# Editing a nanobody against a MarR family protein

A binder at this site has two chemical jobs: to cover a hydrophobic patch, and to offer partners to the charged side chains around it, which would otherwise be solvated by water. The site lies on a mostly helical surface of a MarR family protein from Alphaproteobacteria, and the binder is a nanobody. All structures and binding effects described here are computed, and none is measured.

Target sequence: MQKKALDGYISYALATAHRSVDMSIKARLKKHGVQLEAWRIMECLNAENHLTMGALAKAVLINPPTLSKLVDRMVSDGLVHRLIAVSDHRQINLLLTDLGRHRMLKIRKDVEDQDEVLIGKLDGREQSVLIDLLFKLSN

Starting nanobody: QLQLVESGGGLVQAGGSMRLSCAASRNIHSFFLGWHRQAPGKQRELVAKIRRKITDYADSVKGRFTISRDNTKNTVYLQMNSLKVEDTAVYYCAAVTFAVPADYWGQGTQVTVSS

Numbering runs sequentially along each chain, without an antibody scheme. At the start, the nanobody uses all three of its binding loops, CDR1 to CDR3. Its Phe32, Val96 and Phe98 cover the patch formed by target Ile131, Leu134 and Phe135. Around them, binder Arg26, Lys49, Arg51, Arg52 and Asp56 form salt bridges with target Glu48, Asp132, Asp115, Glu116 and Arg125, respectively. Each design below is made from the best design so far and compared with it.

## Design 1: H29L+K49D+F98L

The predicted effect of H29L+K49D+F98L on binding is strongly unfavorable. Beforehand, binder His29 lies against target Arg108 and hydrogen-bonds to Glu112, binder Lys49 pairs with target Asp132, and binder Phe98 rests on target Leu134, Phe135 and Ser138. The edited nanobody cannot be placed reliably. An aspartate facing target Asp132 may be repelled, but any of the three edits could contribute. The starting design stays.

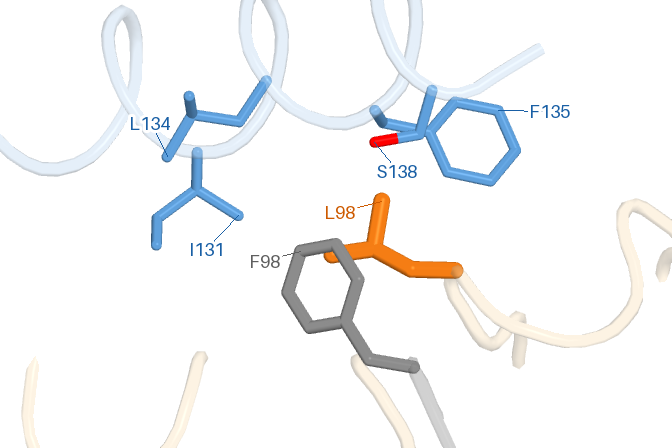
The F98L edit, with the old side chain in gray, the new one in orange, and target Ile131, Leu134, Phe135 and Ser138 in blue. These views use one predicted model apiece and draw its polar contacts as dashes; only those that persist from model to model count as bonds in the text.

## Design 2: V100R

With V100R, predicted binding comes out about equal to that of the starting design. Binder Val100 has no lasting contact with the target, whereas arginine forms a salt bridge with target Glu48. The attraction may only just repay the cost of desolvating and ordering a long, charged side chain. The edit is not kept.

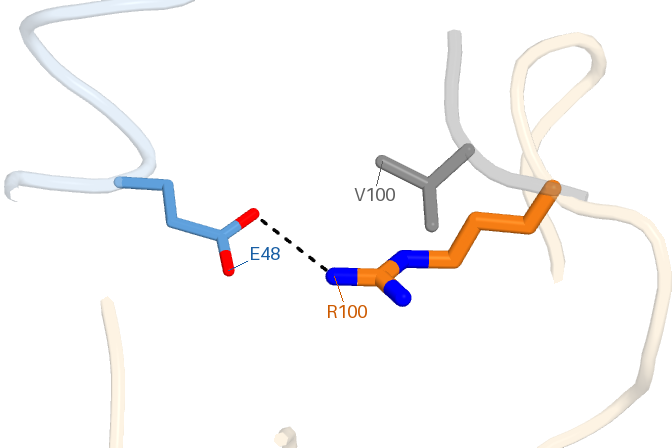
The V100R edit with target Glu48.

## Design 3: A99V

Engineered into the starting design, A99V leaves modelled binding about the same. Binder Ala99 only grazes target Ala59, and the larger valine settles against it. The added nonpolar contact is presumably too small to matter, and alanine stays.

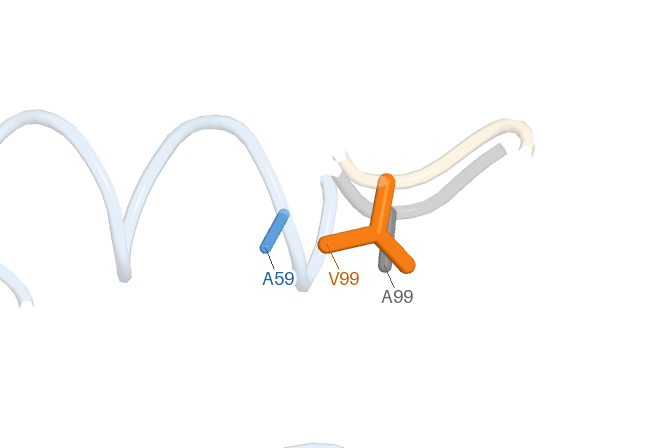
The A99V edit with target Ala59.

## Design 4: F32V+R52N+F98L

The F32V+R52N+F98L variant's predicted grip is far looser than before. Two edits remove aromatic rings from the target's hydrophobic patch, and the third takes away the charge that pairs binder Arg52 with target Glu116. No dependable model of the complex results, so the losses cannot be weighed separately. All three edits are dropped.

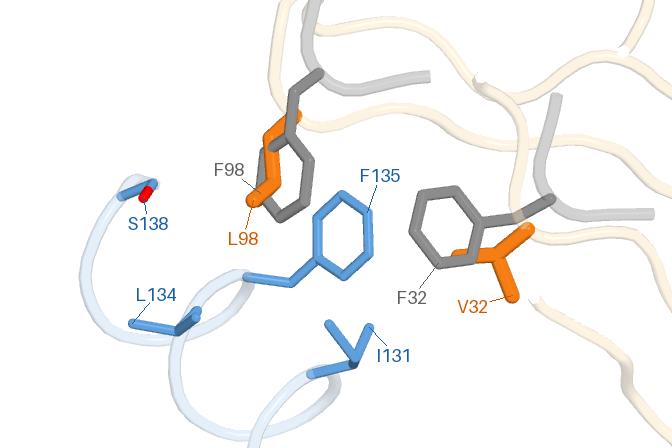
The F98L and F32V edits with target Ile131, Leu134, Phe135 and Ser138.

## Design 5: P101H

For P101H, computed affinity rises. Binder Pro101, in CDR3, makes no consistent contact. Histidine lies against target Phe135, Ser138 and Asn139, hydrogen-bonding to the backbone of the first two and also to Asn139. A flat ring with polar nitrogens seems well suited to this helix end, where backbone groups often lack partners. Elsewhere, binder Asp56 gains packing against target Arg125, as does binder Phe98 against target Ile131. This becomes the best design so far.

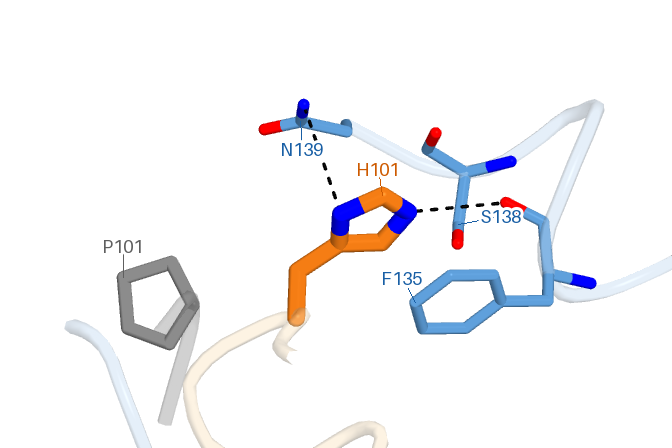
The P101H edit with target Phe135, Ser138 and Asn139.

## Design 6: F32L

F32L has an unfavorable effect on predicted binding. Binder Phe32, in CDR1, now rests on target Ile131, but leucine meets target Phe135 instead. Binder Arg51 loses its salt bridge to target Asp115, and the packing just gained by binder Asp56 and Phe98 disappears. These wider losses suggest that the ring helps seat the whole interface. Phenylalanine stays.

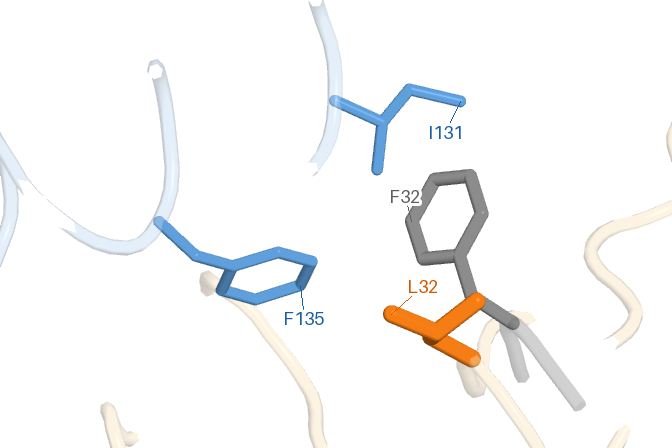
The F32L edit with target Ile131 and Phe135.

## Design 7: R51K+R52Q+I54V

With R51K+R52Q+I54V, computed binding comes out much weaker. Before these CDR2 edits, binder Arg51 pairs with target Asp115, binder Arg52 with target Asp115 and Glu116, and binder Ile54 touches target Gln127. Afterwards, the nanobody's position is uncertain. Glutamine removes a positive charge facing an acidic stretch of helix, a plausible cause that this design does not isolate. None of the edits is kept.

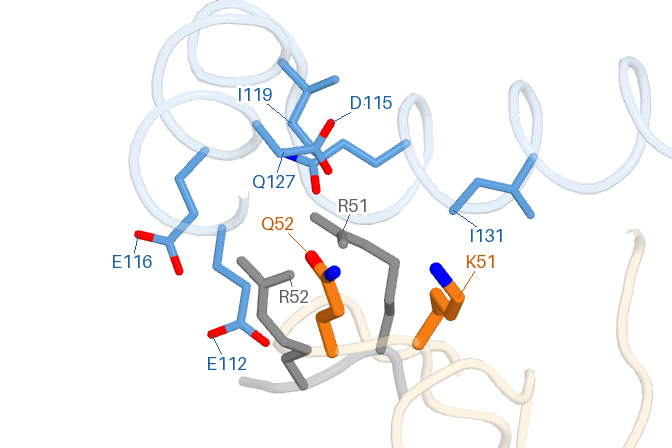
The R51K and R52Q edits with target Glu112, Asp115, Glu116 and neighboring residues.

## Design 8: R51M+R52S+Y57H

Built into the best design so far, R51M+R52S+Y57H loosens predicted binding. Neither methionine nor serine can replace the arginines' salt bridges to target Asp115 and Glu116, while binder Tyr57 has only a glancing contact with target Arg125 to lose. The missing charges are therefore the likelier explanation, although there is no reliable pose to confirm it. These edits are set aside.

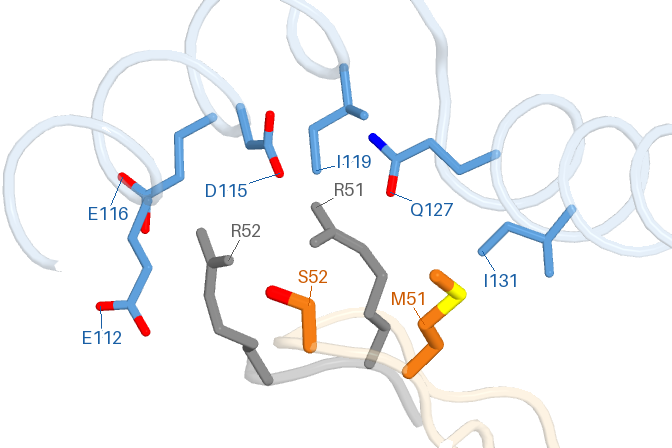
The R51M and R52S edits with target Glu112, Asp115, Glu116 and neighboring residues.

## Design 9: A99E

The A99E variant's modelled grip is looser than before. A small binder side chain that skims target Ala59 becomes a longer, negative one, and its new contacts cannot be assigned with confidence. Target Glu48 is nearby, so repulsion between like charges is a reasonable inference. Alanine stays.

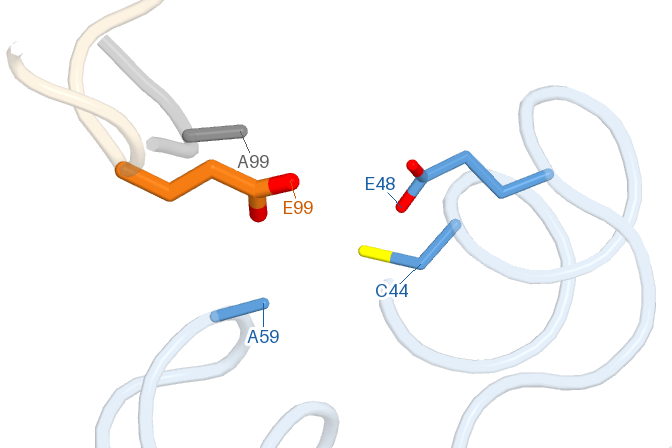
The A99E edit with target Cys44, Glu48 and Ala59.

## Design 10: I54T

For I54T, predicted affinity rises. Binder Ile54 leans on target Gln127 but offers nothing to its polar amide. Threonine, also branched at its beta carbon, keeps the packing and adds a hydrogen bond to that glutamine, which probably explains the gain. I54T is carried forward alongside P101H.

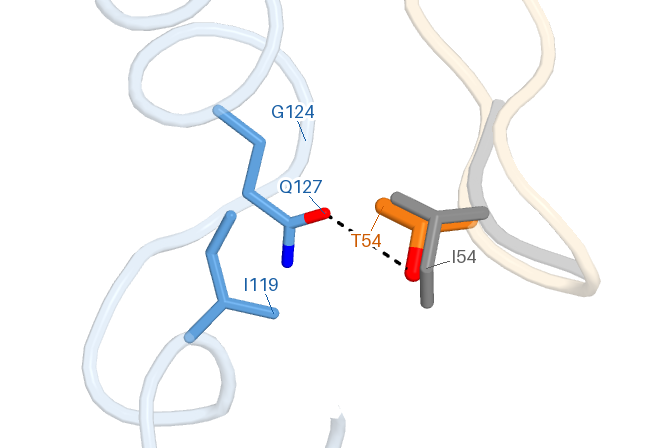
The I54T edit with target Ile119, Gly124 and Gln127.

## Design 11: T97S

The computed effect of T97S on binding is roughly neutral. At binder position 97, threonine and serine both merely brush target Phe135, so the lost methyl group appears to do little at the interface. Threonine stays.

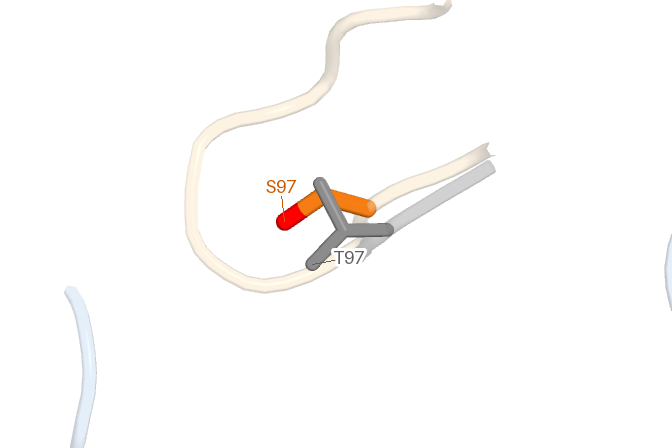
The T97S edit, with no target residue close enough to be drawn.

## Design 12: H29Y

With H29Y, predicted binding comes out about equal to that of the best design so far. Like binder His29, tyrosine lies against target Arg108 and hydrogen-bonds to target Glu112. Either polar ring seems able to do this job, and histidine is retained.

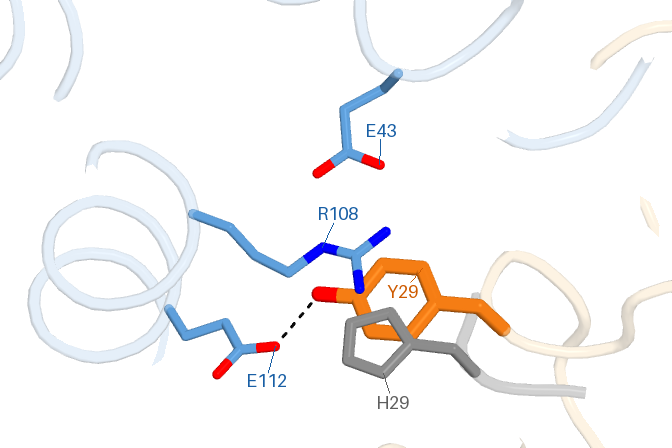
The H29Y edit with target Glu43, Arg108 and Glu112.

## Design 13: V96E

Introduced into the best design so far, V96E greatly loosens modelled binding. Glutamate still touches target Phe135, as binder Val96 does, but holding a carboxylate against a hydrophobic surface probably carries a heavy desolvation cost. Binder Arg51 also loses contact with target Glu116 and Ile119, and binder Asp56 with target Gly124, although binder Phe98 picks up target Ser138. The edit is dropped.

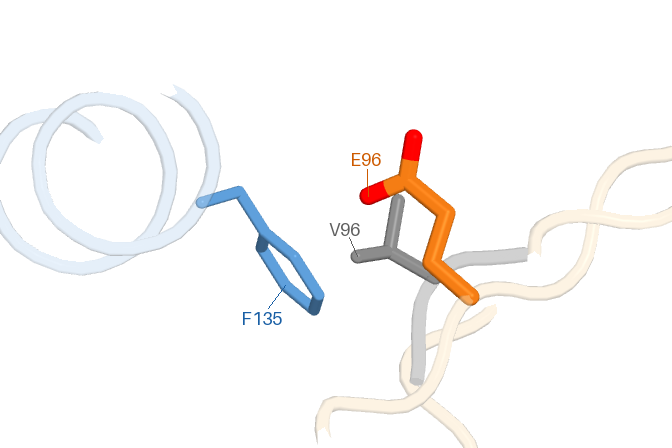
The V96E edit with target Phe135.

## Design 14: F98M

The F98M variant's predicted grip is looser than before. Binder Phe98 spans target Ile131, Leu134 and Phe135, whereas methionine reaches only the latter two. Binder Arg51 also slips off target Ile119. A flexible chain, though hydrophobic, apparently covers this patch less well than a flat ring, and phenylalanine stays.

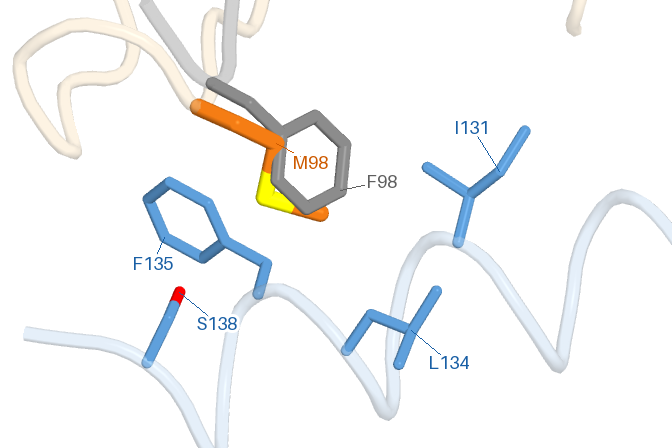
The F98M edit with target Ile131, Leu134, Phe135 and Ser138.

## Design 15: F98W

For F98W, computed affinity falls sharply. Tryptophan keeps binder position 98 aromatic, yet the model no longer settles on a trustworthy pose. Its double ring may be too bulky for the space that phenylalanine fills against target Ile131, Leu134 and Phe135. The edit is not kept.

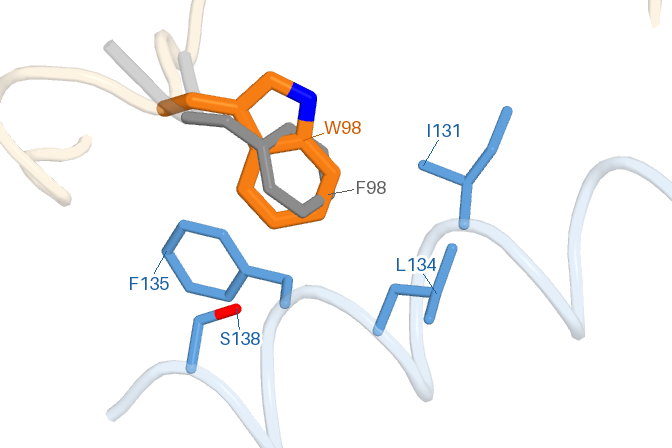
The F98W edit with target Ile131, Leu134, Phe135 and Ser138.

## Design 16: V96L+A99M+D103E

V96L+A99M+D103E has a favorable effect on predicted binding. Binder Leu96 keeps valine's contact with target Phe135, and binder Glu103 hardly reaches that ring, much like the aspartate it replaces. The clearest change is at binder position 99, where alanine's faint contact with target Ala59 gives way to methionine lying against target Cys44 and Glu48. A long, uncharged side chain may add useful packing here without repulsion, but the gain belongs to the three edits together. All are carried forward.

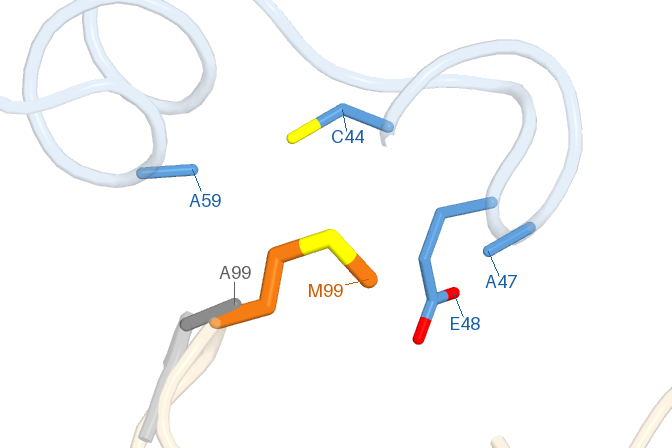
The A99M edit with target Cys44, Ala47, Glu48 and Ala59.

## Design 17: R51K

With R51K, modelled binding comes out about level. Lysine keeps binder Arg51's salt bridges to target Asp115 and Glu116 and its contact with Ile119, losing a hydrogen bond to target Gln127. Positive charge thus seems to be the main requirement. This also points toward R52Q or I54V as the trouble in design 7, though the surrounding sequence now differs. Arginine stays.

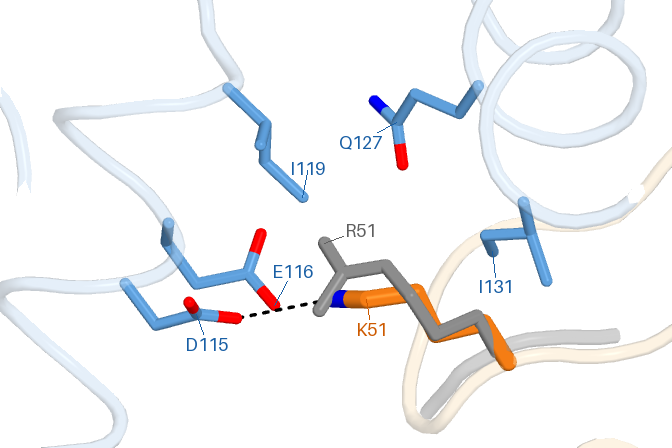
The R51K edit with target Asp115, Glu116, Ile119, Gln127 and Ile131.

## Design 18: F98W

Engineered into the best design so far, which now includes V96L+A99M+D103E, F98W greatly loosens predicted binding. This time the contacts can be read: tryptophan touches target Leu134 and Phe135 but misses Ile131, and binder Arg51 loses target Ile119. The same contacts disappear with F98M, suggesting that shape matters here as well as hydrophobicity. Phenylalanine stays.

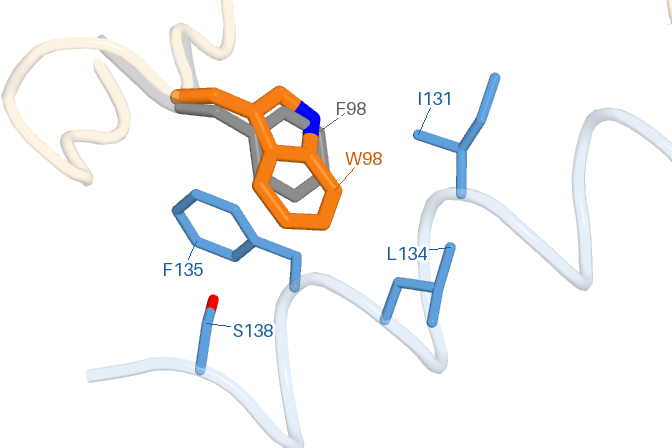
The F98W edit with target Ile131, Leu134, Phe135 and Ser138.

## What this target wants from a binder

The best design overall is design 16, which carries I54T+V96L+A99M+P101H+D103E. It is predicted to bind far better than the start, and its interface is modelled with confidence.

Final nanobody: QLQLVESGGGLVQAGGSMRLSCAASRNIHSFFLGWHRQAPGKQRELVAKIRRKTTDYADSVKGRFTISRDNTKNTVYLQMNSLKVEDTAVYYCAALTFMVHAEYWGQGTQVTVSS

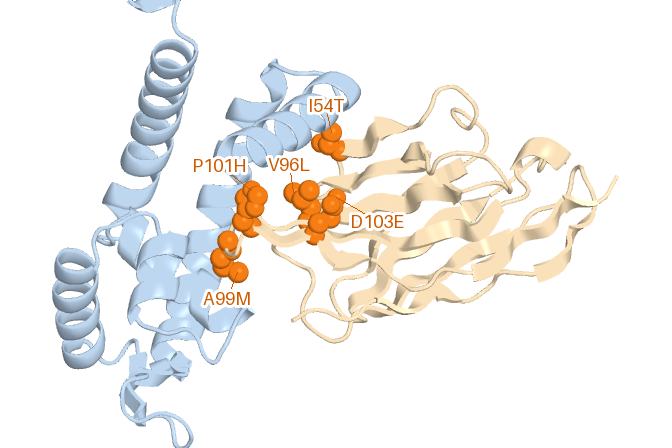
The whole final complex, with the target in pale blue, the binder in pale orange, and side chains that differ from the start as orange spheres.

Over the target's hydrophobic patch of Ile131, Leu134 and Phe135, the predictions favor phenylalanine at binder positions 32 and 98, with valine or leucine at 96. At the edges of the site, they favor binder His101 against the helix end and binder Thr54 beside target Gln127. Binder position 99 accepts uncharged side chains, with methionine supported only as part of a combination.

The predictions also favor complementary charges: positive side chains at binder positions 51 and 52 facing target Glu112, Asp115 and Glu116. The final model further pairs binder Arg26 with target Glu48, binder Lys49 with target Asp132, and binder Asp56 and Asp59 with target Arg125, though no single edit tests these pairs. Conservative edits at binder positions 29, 51 and 97 make little predicted difference.

In the binder, the predictions argue against glutamate at 96 or 99, leucine at 32, methionine or tryptophan at 98, and combinations that strip positive charge from CDR2.